An arginine on one of the target's helices sits at the centre of this site, flanked by nonpolar side chains and scattered charges. The target is an ORF6C domain-containing protein from Peribacillus, possibly just one domain of it, and the binder is an antibody Fv.

Target: MIQPTLLGTGEKRRIQIGVARRVFEIAEDKLEAAKLFEKLYRDIKIQFGVSTYKDLNSKDVQSVLLLIENWSP

Starting binder: VH: QVQLVQSGAEVKKPGSSVKVSCKASGGTFTNYYIHWVRQAPGQGLEWIGRISMNNGKANYNQKFKGRATITADKSTSTAYMELSSLRSEDTAVYYCARSQRIYGFGLDYWGQGTLVTVSS VL: QIQLTQSPSSLSASVGDRVTITCSASSSVFFLYWYQQKPGKAPKAWIYYTDELYSGVPSRFSGSGSGTDYTLTISSLQPEDFATYYCQQSYLGRTTFGGGTKVEIK

The predicted pose of the binder on its target:
């Protein structure tokens, strides 16, 4: 049985900050921002096979941040 | 050690322009912004704009659109802010500051400031 | 633009006091930051993402809030905490600062 290393509070915060920064680099208004938040979190969950970003493996944090940095809708 | 070093103080006449430089050195600089923030004597902080040191795209406070121009030379890790049509109320210390991915748009390192004095 | 209103604009307190500074936004924000500035010096990054301390910031400082209402708290004021504190937001990448709160030690 493989036990994942859970995200620490600091790692969750880095992902949240990264997502918000990326969305705010693209979005021009509040409605677009809301759609992009939803889409980016969905794309992270799909790429890493999780139901919430909080279930990401700590080993994957750098890959998640790289996905966010290069993300386009 | 991350450092932001700014060009020296300037005395300018009304109607002229000023160009302040900000050179980033030390540490790893990937996917970051240089912001420009000014502070008039005895006053608070006012954001002028920022530039991506990755792609050169600038974004401005609406108040300064048309007067401020922010540019970058990525080969020297230097950002520039030019403010035109200067008036006495533009007298301020002009700071550059960095934001990087881990802090969103938080300004984690600041330059020493450049005093720009606009007087007749 | 989102306006940030800090209160009080200034305060005087004794060493050891609990000090609370507020920052109120005209609409909800995501990136609430705090800076400490001492006279004649550039601002220093103090708190990011509402409640995270930058490295080297003493643990007596804390941040809290959500939506439009945010606070910076100093649990036991020290002489070196004399400074002006500014809040910042950057919703949609459009940065604004609060007007500042000057903290003076009695």

HC and LC mark the binder's heavy and light chains, and unmarked residues are the target's. Numbering is sequential along each chain. Every structure, gain, loss and tie here is computed rather than measured. Each design alters the parent sequence, the best so far, and only improvements are carried forward.

We begin with LC Y91Q, which replaces a tyrosine lying against target Phe24 and Lys30. Against the parent sequence, the variant loses heavily on predicted affinity. No reliable pose emerges, so we can only infer that the ring's packing matters.

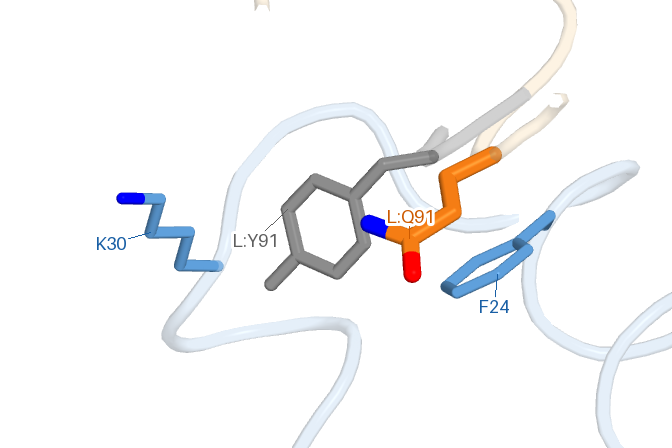
LC Y91Q is overlaid on the parent's pose near Phe24 and Lys30, with the old side chain gray, the new one orange and target residues blue. Each close-up shows one of several predicted models, with close polar atoms joined by dashes; the text follows the consensus of the predictions, so the two can differ.

LC L92F enlarges a leucine that touches Ala27 and Asp29. Compared with the parent, this binder shows a large loss of predicted affinity. Its placement is uncertain, but the ring may be too bulky beside this target loop.

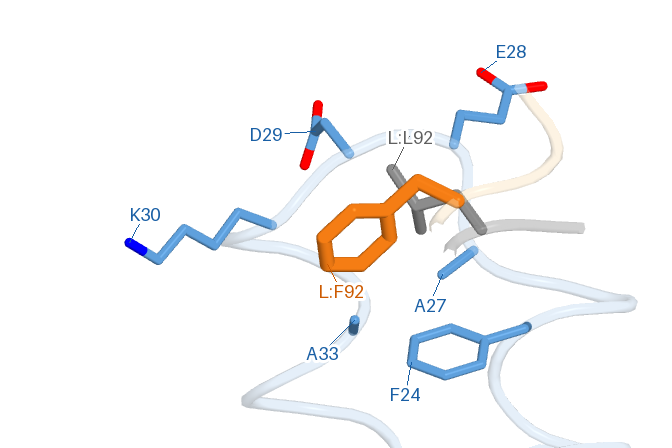
LC L92F is shown with target Ala27, Asp29 and their neighbours.

HC N31Y replaces an asparagine that hydrogen-bonds to Glu69 and, through its backbone, to Arg21. The design is predicted to bind about as well as the parent. Tyrosine keeps the backbone bond and rests on Glu69 without bonding to it, suggesting that the side-chain bond is dispensable.

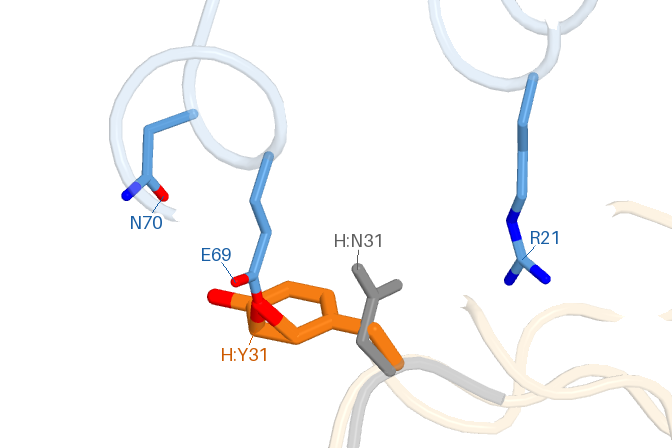
HC N31Y is shown with target Arg21, Glu69 and Asn70.

HC S99E puts an acid where serine only grazes Arg21. The predicted effect is stronger binding. Glutamate lies against Arg21 and forms a salt bridge, which probably explains the gain, although contacts also shift elsewhere. The change joins the parent sequence.

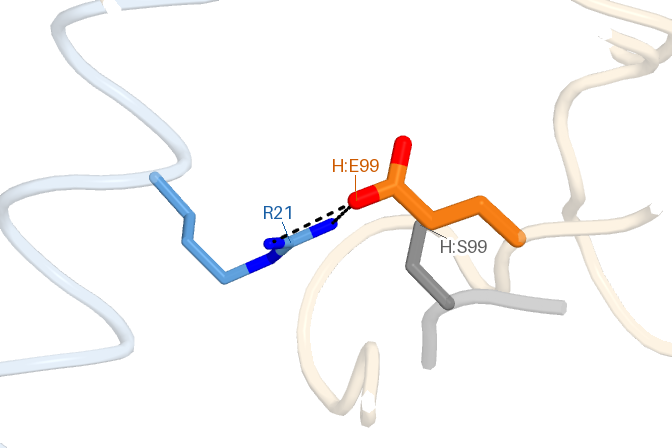
HC S99E is shown with target Arg21.

HC R101M removes an arginine that pairs with Glu25 and hydrogen-bonds to the Glu69 backbone, despite the like charge of nearby Arg22. Against the parent, the variant loses badly on computed affinity. It cannot be placed reliably, though the missing charge is a plausible cause.

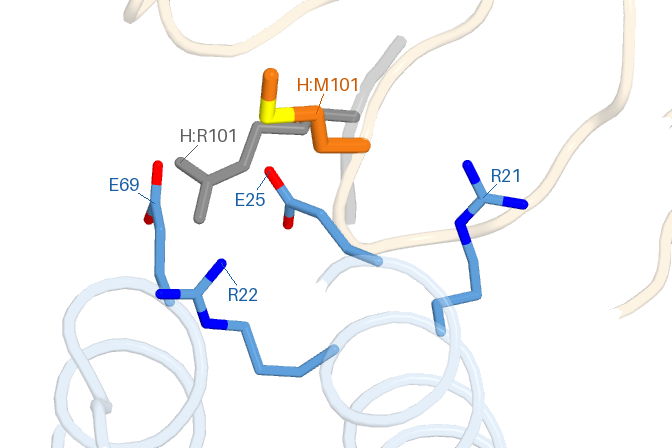
HC R101M is shown with target Arg21, Arg22, Glu25 and Glu69.

LC S90E replaces a serine with no lasting target contact. Compared with the parent, this binder shows a gain in predicted affinity. The glutamate also forms a salt bridge with Arg21, whose broad guanidinium group can apparently engage acids from both chains. We keep this change.

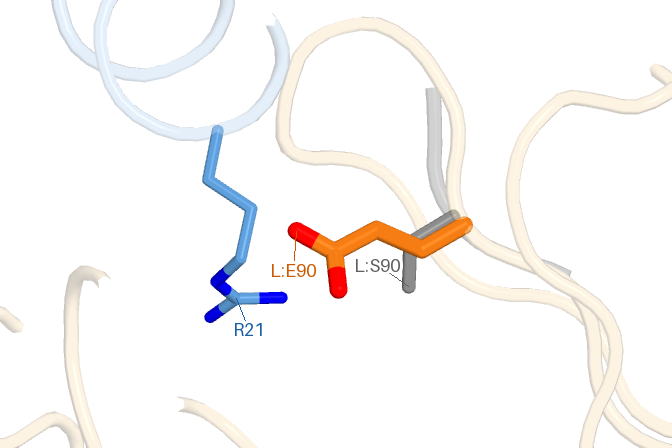
LC S90E is shown with target Arg21.

HC R101K substitutes another cation for the arginine linking Glu25 and Glu69. Versus the parent, it is predicted to bind worse. Lysine retains the Glu25 salt bridge but loses the bond to the Glu69 backbone, and neighbouring HC Ile102 repacks. Charge alone seems insufficient.

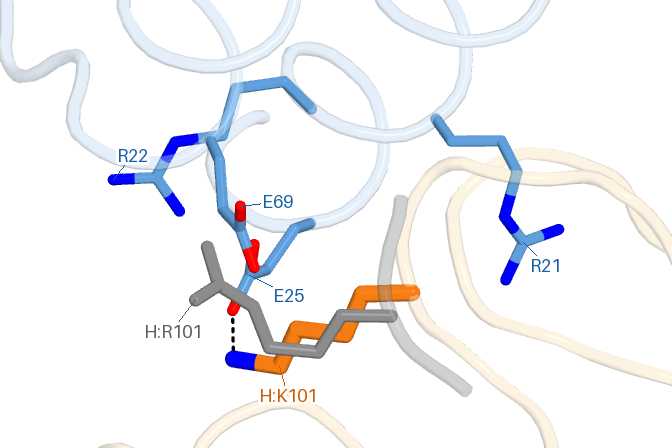
HC R101K is shown with target Arg21, Arg22, Glu25 and Glu69.

HC I102Y replaces an isoleucine nestled among Gly18, Arg22, Ile68 and Glu69. The expected effect is much weaker binding. Tyrosine hydrogen-bonds to Glu25 and still touches Glu69, but gives up the other contacts. The shallow space over a helical glycine probably cannot hold the ring.

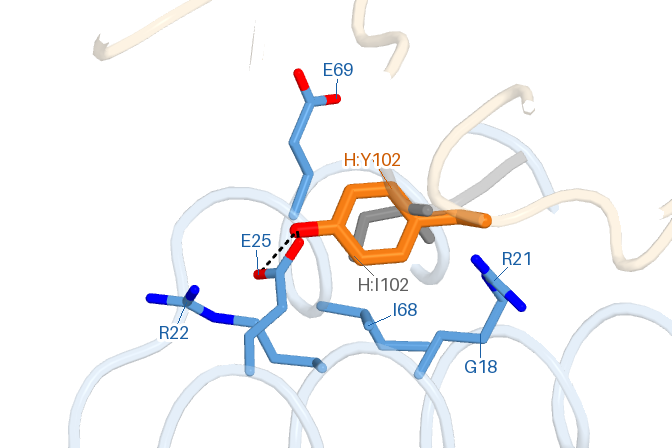
HC I102Y is shown with target Gly18, Arg22, Glu25, Ile68 and Glu69.

LC Y49F takes the hydroxyl from a tyrosine that rests on Ile17 and bonds to Arg13 through its own backbone. The variant ties with the parent on predicted affinity. Both contacts survive, presumably because neither needs the hydroxyl.

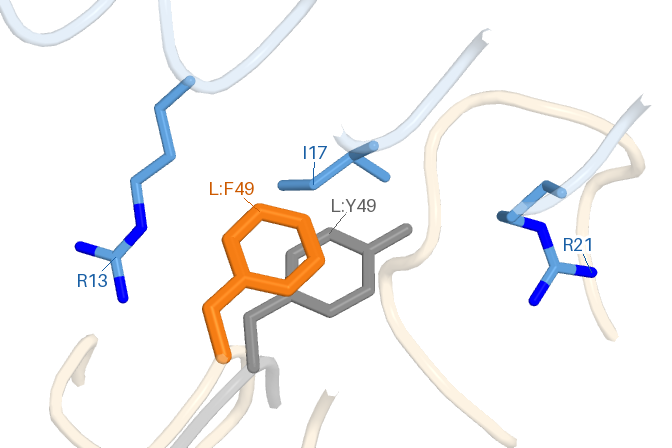
LC Y49F is shown with target Arg13, Ile17 and Arg21.

HC R101L puts a branched hydrocarbon in place of the arginine paired with Glu25. Compared with the parent, this binder shows a steep loss of modelled affinity. Leucine touches Glu25, but the salt bridge and the Glu69 bond disappear, as does the bond from HC Tyr33 to Glu25. Since lysine costs less than leucine or methionine, both charge and arginine's hydrogen bonding appear to contribute.

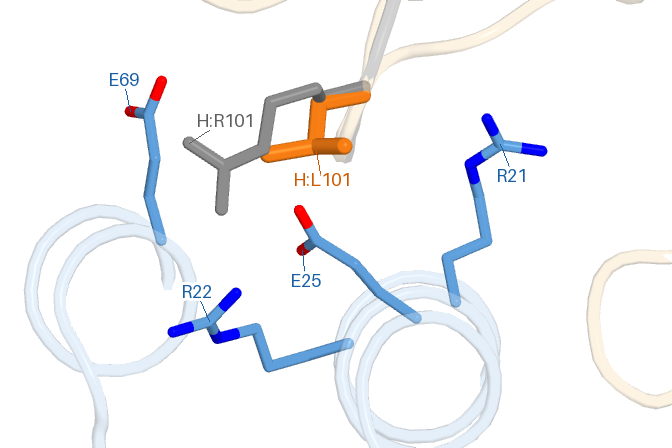
HC R101L is shown with target Arg21, Arg22, Glu25 and Glu69.

LC E52D shortens an acid paired with Arg13. Versus the parent, it is predicted to bind about equally well. Aspartate keeps the salt bridge, perhaps because the flexible arginine accommodates either length.

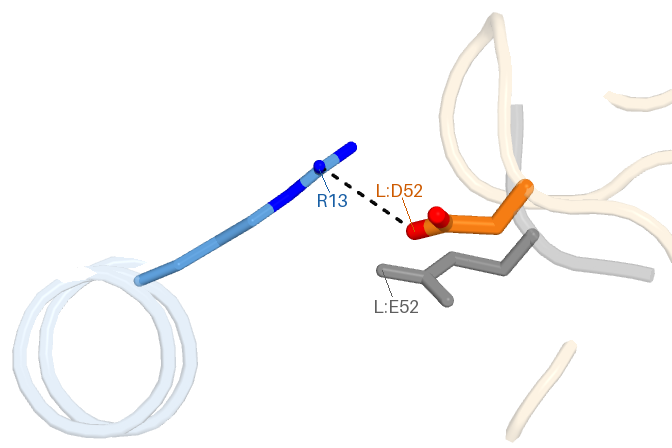
LC E52D is shown with target Arg13.

HC Y33N replaces a tyrosine that lies against Glu25 and hydrogen-bonds to it. The expected effect is weaker binding. Asparagine makes no persistent target contact: although it can form hydrogen bonds, it is probably too short to reach.

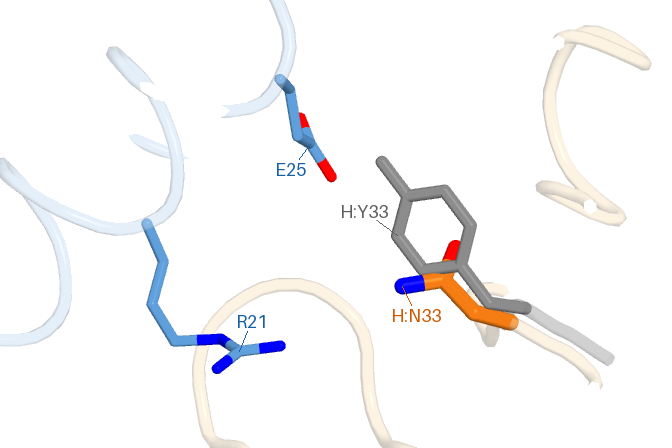
HC Y33N is shown with target Arg21 and Glu25.

HC I102Q makes the side chain among Gly18, Arg22, Ile68 and Glu69 polar. Against the parent, the variant loses heavily on predicted affinity. Glutamine keeps only the Glu69 contact, and HC Tyr103 leaves Leu65. Taken with the tyrosine result, this suggests a need for a compact, nonpolar residue.

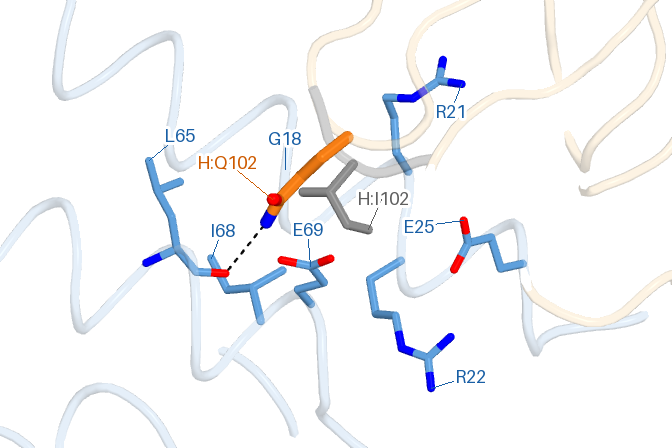
HC I102Q is shown with target Gly18, Arg22, Leu65, Ile68 and Glu69.

LC G93K adds a side chain where glycine just brushes Phe24. Compared with the parent, this binder shows a gain in computed affinity. Lysine lies along Ile26 and forms a salt bridge with Glu28, so its hydrocarbon stem and charged tip both seem to suit this acidic loop. The change enters the parent sequence.

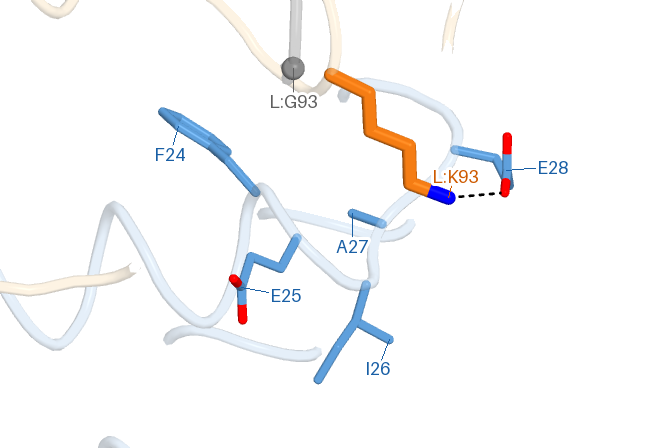
LC G93K is shown with target Phe24 through Glu28.

HC Q100Y replaces a glutamine that scarcely meets Arg21. The design is predicted to bind as well as the parent. Tyrosine is similarly peripheral, which may be why its size matters little.

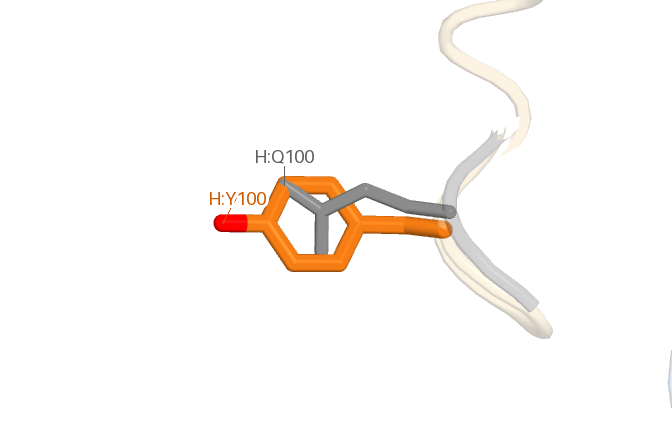
HC Q100Y is shown with no target residue close enough to draw.

LC F30D swaps a ring resting on Ala20 and Phe24 for an acid. Binding is expected to be neither stronger nor weaker. Aspartate still touches Phe24 and pairs with Lys30, possibly offsetting the packing lost at Ala20, while nearby contacts rearrange.

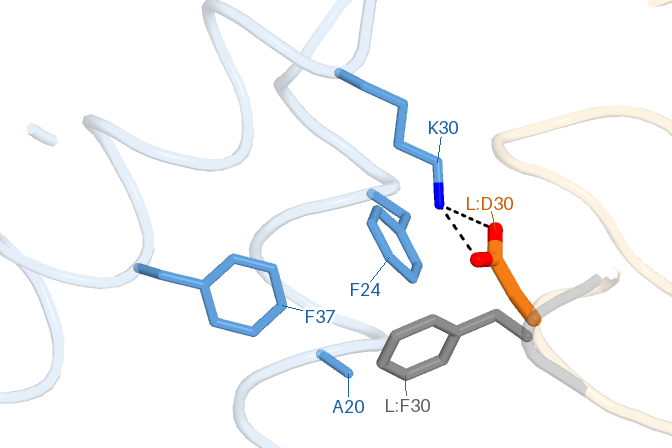
LC F30D is shown with target Ala20, Phe24, Lys30 and Phe37.

LC K93M exchanges the lysine at Ile26 and Glu28 for a neutral chain of similar length. Against the parent, the variant loses by a wide margin on predicted affinity. Methionine only skims Phe24, Glu25 and Ala27, suggesting that the charge is what holds lysine against the loop.

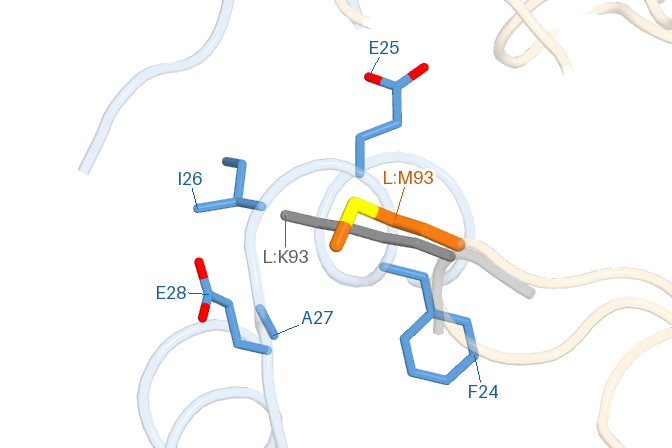
LC K93M is shown with target Phe24 through Glu28.

LC F30L replaces the ring on Ala20 and Phe24 with a smaller nonpolar group. Compared with the parent, this binder shows essentially no change in predicted affinity. Leucine keeps the Phe24 contact, as aspartate does, so an aromatic ring seems unnecessary here.

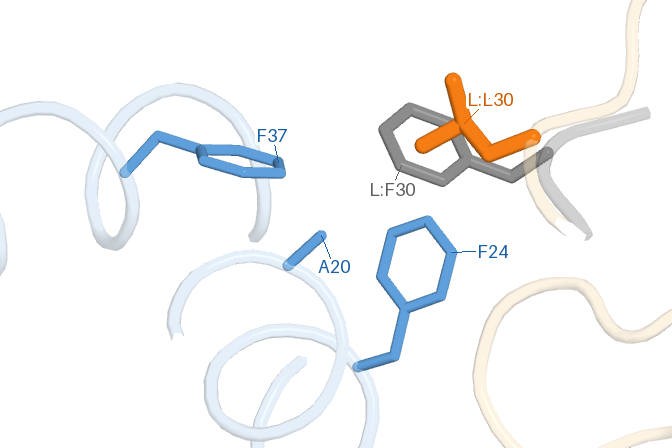
LC F30L is shown with target Ala20, Phe24 and Phe37.

The best design overall carries HC S99E, LC S90E and LC G93K. It is predicted to bind far better than the start, and its interface is modelled with moderate confidence.

Final binder: VH: QVQLVQSGAEVKKPGSSVKVSCKASGGTFTNYYIHWVRQAPGQGLEWIGRISMNNGKANYNQKFKGRATITADKSTSTAYMELSSLRSEDTAVYYCAREQRIYGFGLDYWGQGTLVTVSS VL: QIQLTQSPSSLSASVGDRVTITCSASSSVFFLYWYQQKPGKAPKAWIYYTDELYSGVPSRFSGSGSGTDYTLTISSLQPEDFATYYCQQEYLKRTTFGGGTKVEIK

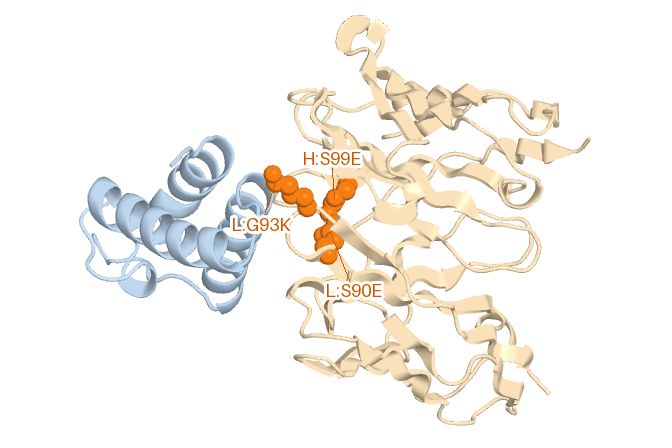
The final complex shows the target in pale blue and the binder in pale orange, with side chains that differ from the start as orange spheres.

What does this target want from a binder? The predictions favor charges matched to each part of the site: glutamates at HC 99 and LC 90 around target Arg21, lysine at LC 93 beside Glu28, and arginine at HC 101 reaching both Glu25 and the Glu69 backbone. They also favor closely fitted packing, with compact, nonpolar HC Ile102 over Gly18, the ring of LC Tyr91 on Phe24, LC Leu92 beside Asp29, and the long hydrogen-bond donor HC Tyr33 at Glu25.

There is more latitude at HC 31, HC 100 and LC 30, while LC 49 accepts either ring tested and LC 52 either acid facing Arg13. The predictions argue against neutralizing HC 101 or LC 93, putting large rings at HC 102 or LC 92, and trading HC Tyr33, HC Ile102 or LC Tyr91 for polar amides.